The target was a bromodomain-containing protein from Neocallimastigaceae.

Target sequence: MIWNDIANHRYGPVFLNPVKVEDAPDYYDIIKKPMDLNSIKQRVKDGIITNTIEFHRDVMLMCTNSLMYNQEDSEVYPMALEMKEHADHEIKNLRMYENRRQQRNTTTSKQPSAGTVRRRISVNSTHEDK

Starting minibinder sequence: EKEKEKKEIKKLEKLIKRLERIKKKLEPWFDWWIEKFGDSGGEVMRENIEYIEEVLEKAIKAKKEVEEELKKEEEE

All structures and changes in binding described here were predicted by computation, and none was measured.

The first step mutated binder tyrosine 51 to phenylalanine, and predicted binding was stronger. From the binder's second helix, the tyrosine had rested against target Asp29, Ile30 and Lys32 and hydrogen-bonded to the backbone of target Tyr28. Phenylalanine lost that bond but kept the packing. The ring was probably the useful part, since a hydroxyl at an interface does not always repay the cost of shedding water. This design became the reference, the best so far and the basis for further mutations.

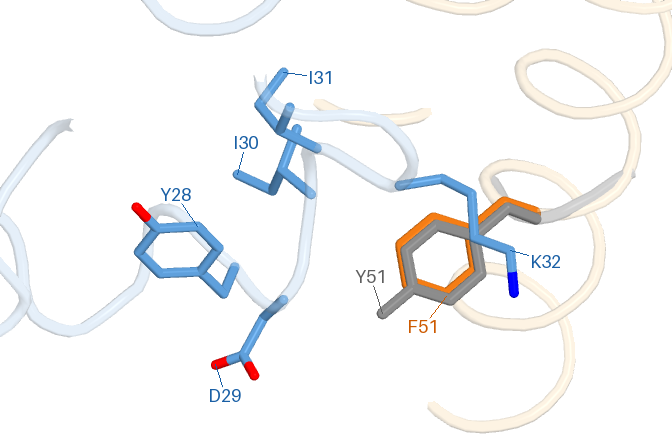
Tyrosine 51 (gray, old) to phenylalanine (orange, new), with target Tyr28, Asp29, Ile30 and Lys32 in blue. Each close-up shows one of several predicted models, with close polar atoms joined by dashes; the text follows the consensus of the predictions, so the two can differ.

Changing arginine 18 to lysine, in the binder's first helix, brought a large predicted loss. Both side chains formed a salt bridge with target Asp26 and touched target Ile30, but only arginine hydrogen-bonded to the backbone of target Tyr69. Elsewhere, binder Trp32 met target Lys84 and binder Val44 left target Lys33. Positive charge alone seemed insufficient, perhaps because arginine's broad guanidinium group can serve separate partners more easily than lysine's amine.

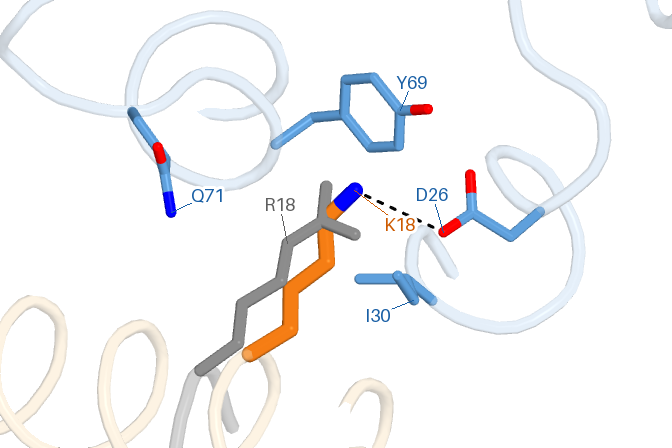
Arginine 18 to lysine, with target Asp26, Ile30 and Tyr69.

Mutating binder arginine 18 to aspartate was predicted to be very damaging. The short side chain only grazed target Gln71, giving up target Asp26, Ile30 and Tyr69, and binder Val44 again parted from target Lys33. Placing a negative charge near the target's Asp26 may have added to the cost.

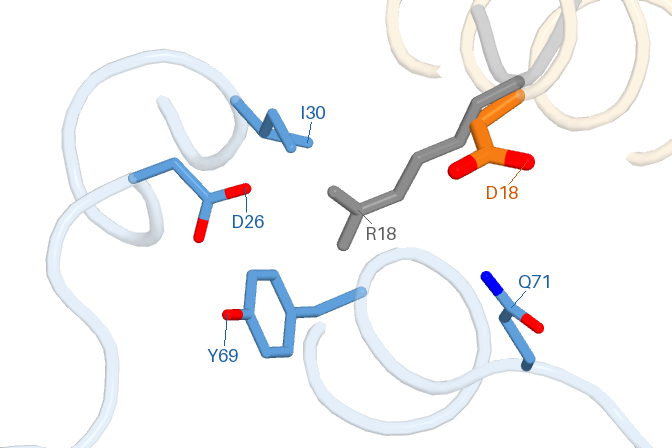
Arginine 18 to aspartate, with target Asp26, Ile30, Tyr69 and Gln71.

The next step took asparagine 48 to tryptophan in the binder's second helix, and predicted binding was weaker. Asparagine had only brushed the target. Tryptophan hydrogen-bonded to the backbone of target Ile30 and pressed against target Ile31, Lys32, Leu61, Thr64, Asn65 and Met68. The first helix gained contacts too, but binder Val44 lost target Lys33 and binder Ile52 lost target Met68. The bulky ring may have unsettled its neighbours, so that more contact did not mean a better fit.

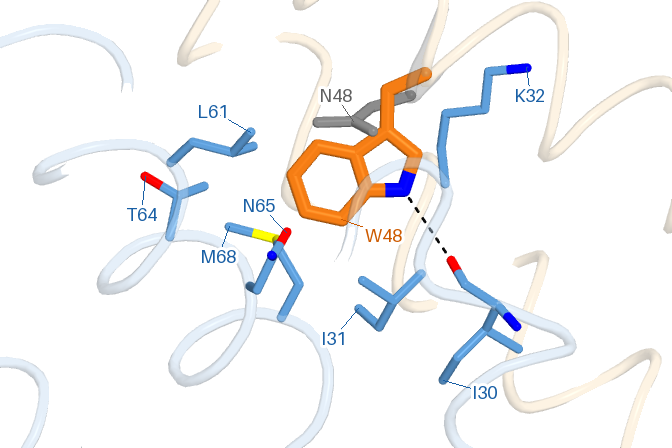
Asparagine 48 to tryptophan, with target Ile30, Lys32, Leu61, Asn65 and Met68.

With the mutation of arginine 21 to tyrosine in the first helix, the binder was much less likely to bind, by the model. Arginine had made only glancing contact with target Gln71. Tyrosine hydrogen-bonded to target Glu72, while binder Lys25 lost its salt bridge to that same glutamate. The new bond plausibly came at the expense of a more valuable charge pair.

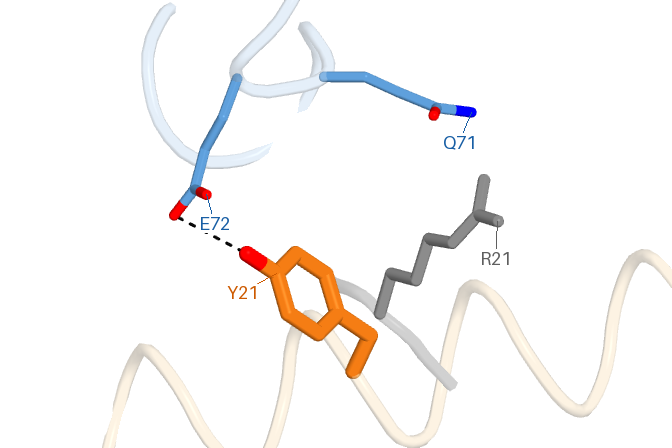
Arginine 21 to tyrosine, with target Gln71 and Glu72.

Binder tryptophan 33 to phenylalanine and valine 44 to isoleucine, made together, gave a predicted gain. On the first helix, the smaller ring retained contact with target Met60, Leu61 and Thr64. On the second, isoleucine kept valine's contact with target Lys33 and also reached target Arg57 and Leu61. Binder Trp29 added packing against target Met68, as did binder Glu47 against target Lys33, while binder Lys36 lost a salt bridge to target Asp88. Fuller packing was a likely explanation, though neither mutation was tested alone. Both entered the reference.

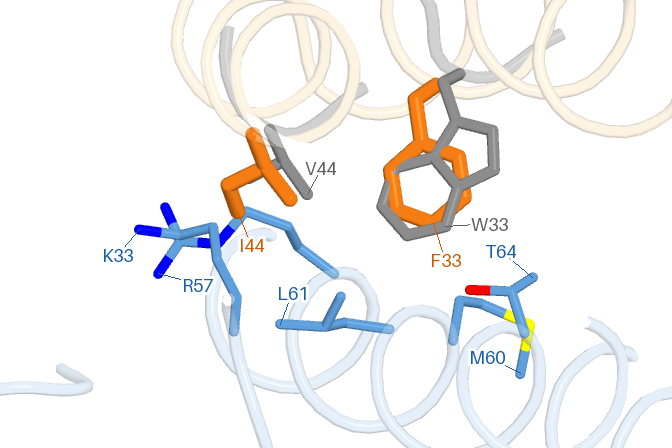
Tryptophan 33 to phenylalanine and valine 44 to isoleucine, with target Lys33, Arg57, Met60, Leu61 and Thr64.

After the change of isoleucine 52 to leucine in its second helix, the binder was predicted to bind far more weakly. Isoleucine had spanned target Ile30 and Met68, whereas leucine reached only Met68. These side chains are equal in size but branch at different carbons, which suggested that shape mattered here as well as hydrophobicity.

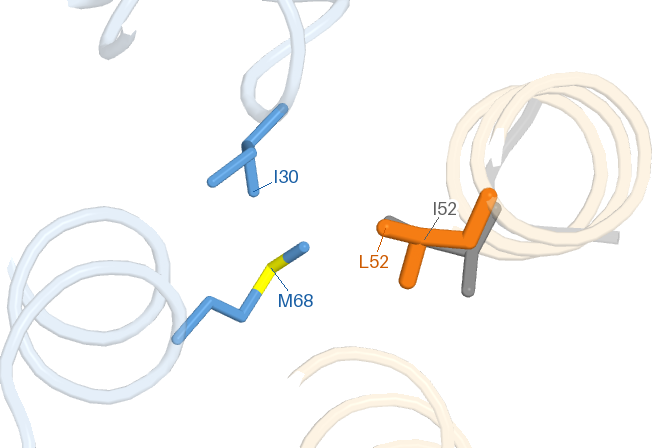
Isoleucine 52 to leucine, with target Ile30 and Met68.

Mutating lysine 36 to glutamate, late in the binder's first helix, was predicted to be advantageous. Lysine had made a backbone hydrogen bond with target Arg95 but held its positive charge close to target Lys92. Glutamate formed a salt bridge with Arg95, so the reversal probably turned repulsion into attraction at a basic patch. Binder Trp32 also shifted from target Asp88 to Lys84, and binder Phe33 left target Thr64. The reference carried Glu36 from then on.

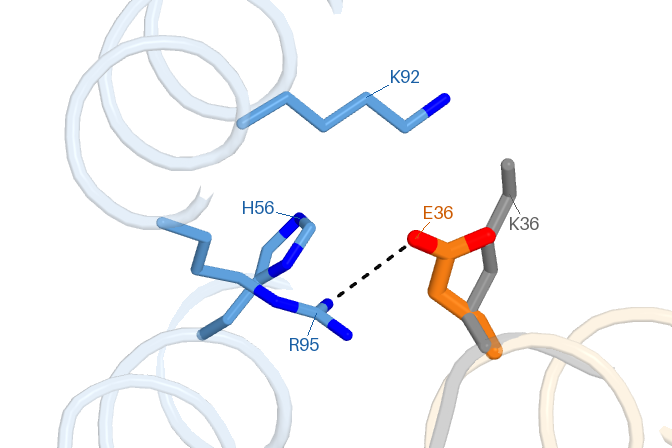
Lysine 36 to glutamate, with target His56, Lys92 and Arg95.

Binder asparagine 48 to serine produced a predicted loss. Asparagine had lightly touched target Lys32, Lys33, Leu61, Asn65 and Met68, and serine stayed near only the lysines. Binder Phe33 and Phe51 picked up target Thr64 and Ile31, respectively, while binder Trp32 lost target Lys84. Since both a larger and a smaller residue had fared worse, asparagine's intermediate size may have suited the space.

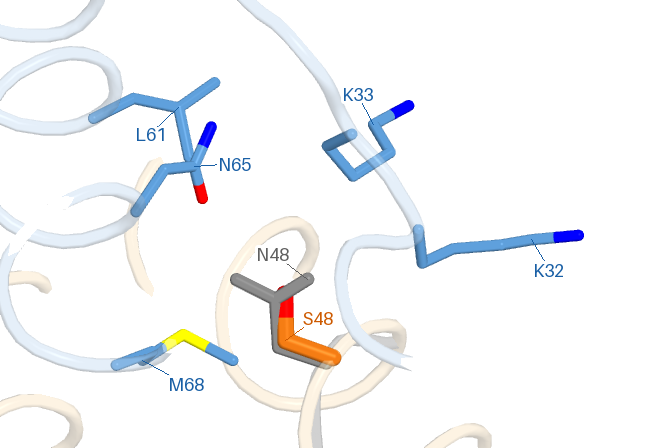
Asparagine 48 to serine, with target Lys32, Lys33, Leu61, Asn65 and Met68.

Binder arginine 18 to lysine was tried on the updated reference, and predicted binding was weaker. Lysine preserved the salt bridge with target Asp26 and gained contact with target Ile30, and binder Phe33 regained target Thor64. The hydrogen bond to the target's Tyr69 backbone was again missing and remained the likeliest cause, although the penalty was smaller than before.

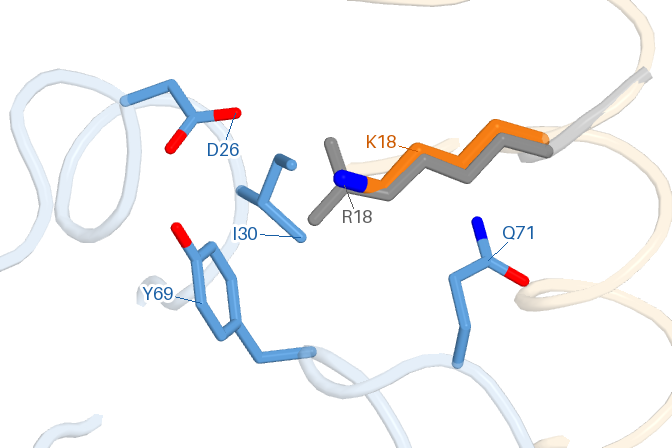
Arginine 18 to lysine, with target Asp26, Ile30 and Tyr69.

Repeating binder isoleucine 52 to leucine, now alongside Glu36, was predicted to be damaging. Leucine once more held target Met68 and let go of target Ile30. Binder Trp32 moved from target Lys84 to Asp88, and binder Phe33 touched target Thor64. The preference for isoleucine thus held in both backgrounds, though less sharply in this one.

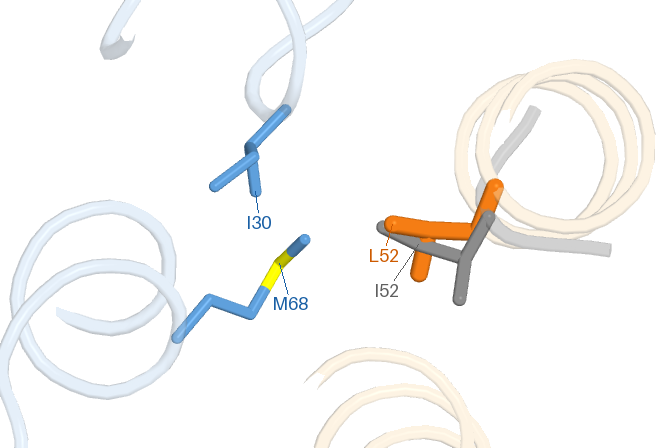
Isoleucine 52 to leucine, with target Ile30 and Met68.

One step combined binder arginine 18 to lysine with asparagine 48 to serine, for a large predicted loss. Lysine kept target Asp26 but lacked the bond to target Tyr69, and serine merely skimmed target Lys32. Among other shifts, binder Ile52 came away from target Met68, which neither mutation had caused alone. Each had been unfavorable on this reference, and their costs appeared to accumulate.

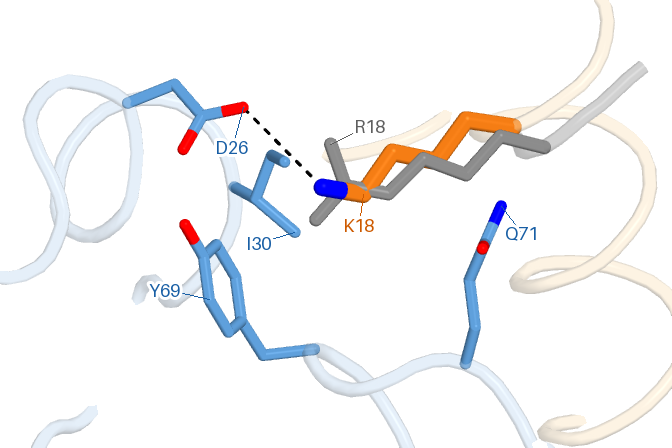
Arginine 18 to lysine, with target Asp26, Ile30, Tyr69 and Gln71.

Pairing phenylalanine 37 to serine with isoleucine 44 to leucine left the binder far less likely to bind, by the model. The first-helix phenylalanine had covered target His56, Arg57 and Met60, of which serine retained only Arg57. Leucine kept isoleucine's contacts with target Arg57 and Leu61 and added target Lys33, while binder Trp32 traded target Lys84 for His56. Removing the aromatic ring looked the more probable cause, but the step could not separate the mutations.

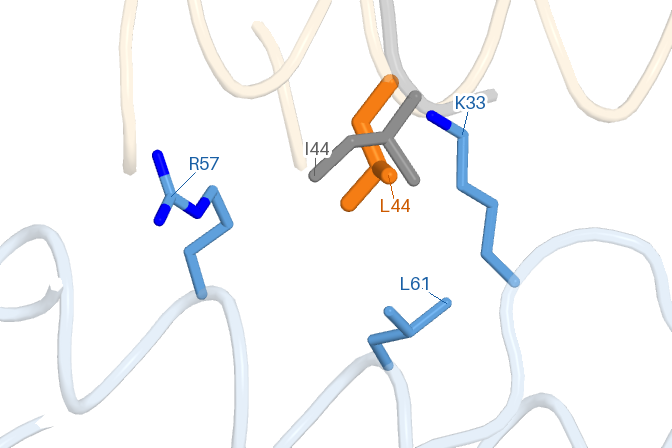
Isoleucine 44 to leucine, with target Lys33, Arg57 and Leu61.

Leucine 19 to isoleucine, in the binder's first helix, was predicted to be tolerated, with binding about unchanged. Leucine had no consistent contact with the target, and isoleucine only just reached target Ile30. Binder Ile52 lost its own contact with Ile30, a caution against blaming that contact alone for the results at position 52. The reference kept Leu19.

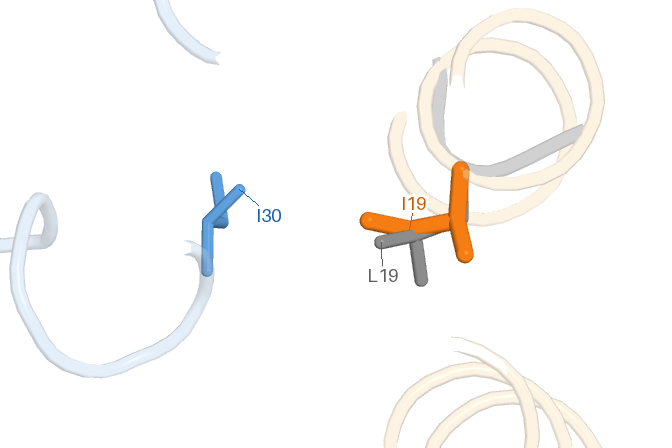
Leucine 19 to isoleucine, with target Ile30.

Shortening isoleucine 22 to valine in the binder's first helix weakened predicted binding. Valine still lay against target Met68, and binder Arg18 gained packing with target Tyr69, but binder Ile52 lost its hold on Met68. Removing a single carbon may have loosened the hydrophobic cluster around that methionine.

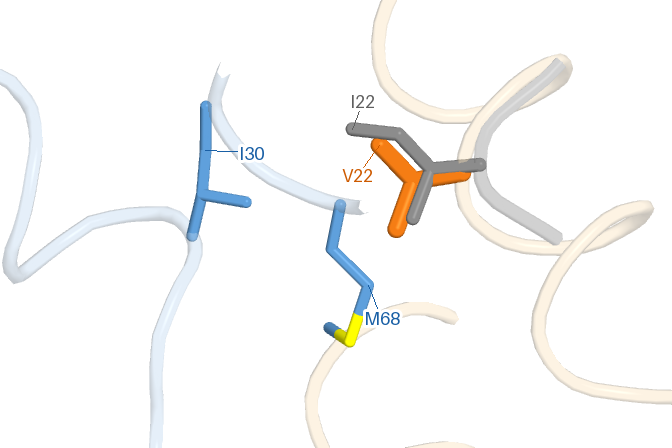
Isoleucine 22 to valine, with target Met68.

A helical turn further along the binder, leucine 26 to alanine made predicted binding much weaker. Like leucine, alanine touched target Met68, but it offered far less nonpolar surface. Among the surrounding changes, binder Ile52 lost target Ile30 and binder Asn48 gained a hydrogen bond to the backbone of target Lys33. The contacts alone did not explain so large an effect. Leucine's bulk may have helped bury the methionine or steady the binder's helices.

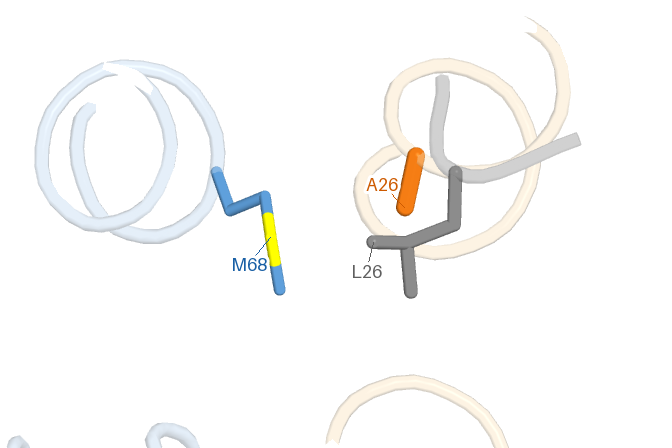
Leucine 26 to alanine, with target Met68.

Binder arginine 18 to lysine together with isoleucine 52 to leucine was predicted to be highly damaging. Lysine again missed the target's Tyr69 backbone. This time leucine held target Ile30 and lost target Met68, so in none of its appearances did it span both. New contacts, including binder Ile22 with target Ile30 and binder Lys25 with the backbone of target Asn70, evidently did not compensate.

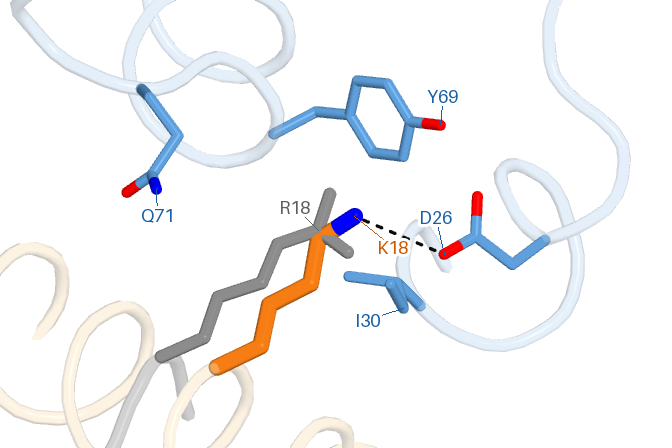
Arginine 18 to lysine, with target Asp26, Ile30 and Tyr69.

Carrying both arginine 18 to lysine and glutamate 36 to glutamine, the binder was predicted to bind much more weakly. The bond to target Tyr69 disappeared, and neutral glutamine made a backbone hydrogen bond with target Arg95 in place of the salt bridge. Binder Ile52 also left target Met68. The loss exceeded that of the lysine alone on this reference, supporting a role for the negative charge at position 36.

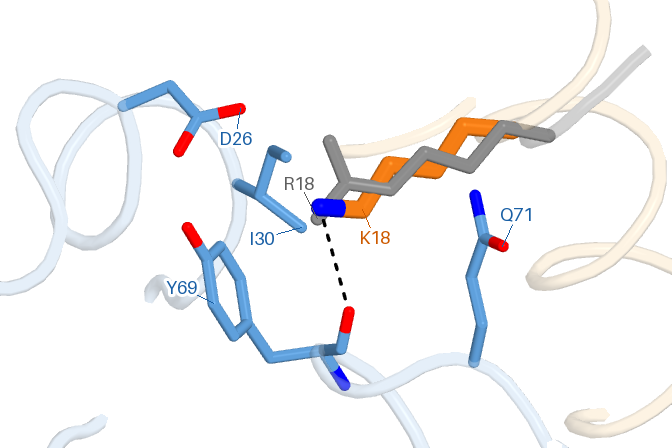
Arginine 18 to lysine, with target Asp26, Ile30, Tyr69 and Gln71.

Mutating binder arginine 18 to threonine resulted in a predicted loss. Threonine made no lasting contact with the target, forfeiting the links to its Asp26 and Tyr69, and binder Ile52 lost target Met68. Lysine had kept the salt bridge and still suffered a broadly similar loss on this reference, which again pointed to the backbone hydrogen bond as arginine's advantage.

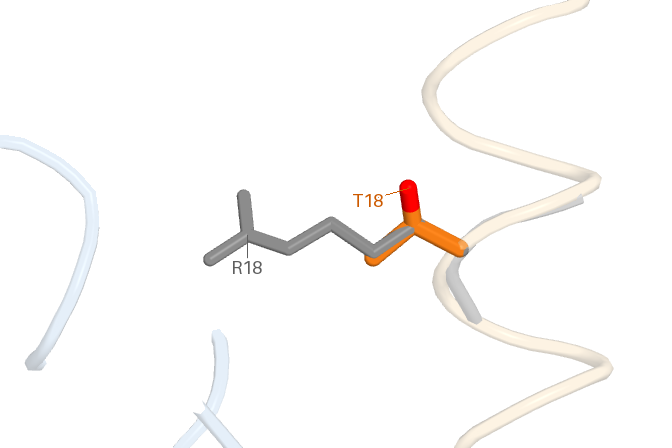
Arginine 18 to threonine, with the old binder laid onto the new pose and no target residue close enough to draw.

The best design overall was the reference carrying tyrosine 51 to phenylalanine, tryptophan 33 to phenylalanine, valine 44 to isoleucine and lysine 36 to glutamate. It was predicted to bind far more tightly than the starting binder, and its interface was modelled with confidence.

Final sequence: EKEKEKKEIKKLEKLIKRLERIKKKLEPWFDWFIEEFGDSGGEIMRENIEFIEEVLEKAIKAKKEVEEELKKEEEE

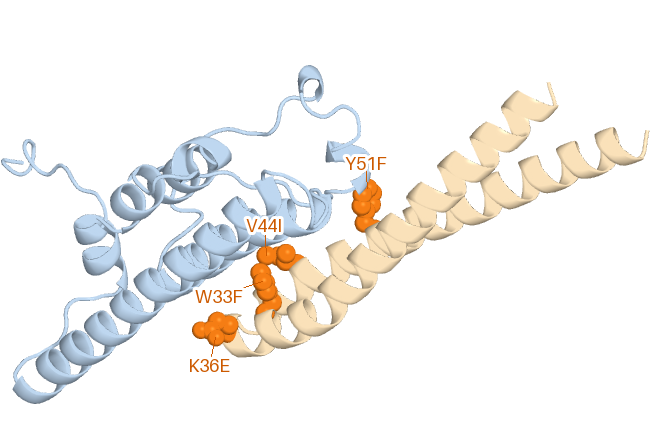
The whole final complex, with the target in pale blue, the binder in pale orange and the side chains that differ from the start as orange spheres.

Against this target, the predictions favored a closely fitted hydrophobic face. Binder Ile22, Leu26, Trp29 and Ile52 gathered around target Met68, with isoleucine preferred at 22 and 52 and leucine at 26. Binder Trp32, Phe33, Phe37 and Ile44 covered the patch around target Arg57, Met60 and Leu61. Aromatic rings at 33 and 37 and isoleucine at 44 appeared suitable, though the evidence came only from paired mutations, and Trp29 and Trp32 were never varied. At binder position 51, a ring without a hydroxyl was preferred against target Asp29, Ile30 and Lys32.

Around that face, the predictions favored specific polar partners: arginine at binder position 18 to engage both target Asp26 and the Tyr69 backbone, glutamate at 36 opposite target Arg95, and a medium-sized asparagine at 48. Salt bridges from binder Lys25 to target Glu72 and from binder Glu47 to target Lys33 were also present, though not directly tested. The changes to avoid, by the model, were replacing binder Arg18 even with lysine, putting a positive charge at 36 or tyrosine at 21, crowding or shrinking position 48, trimming or reshaping the side chains around target Met68, and probably removing the ring at binder position 37.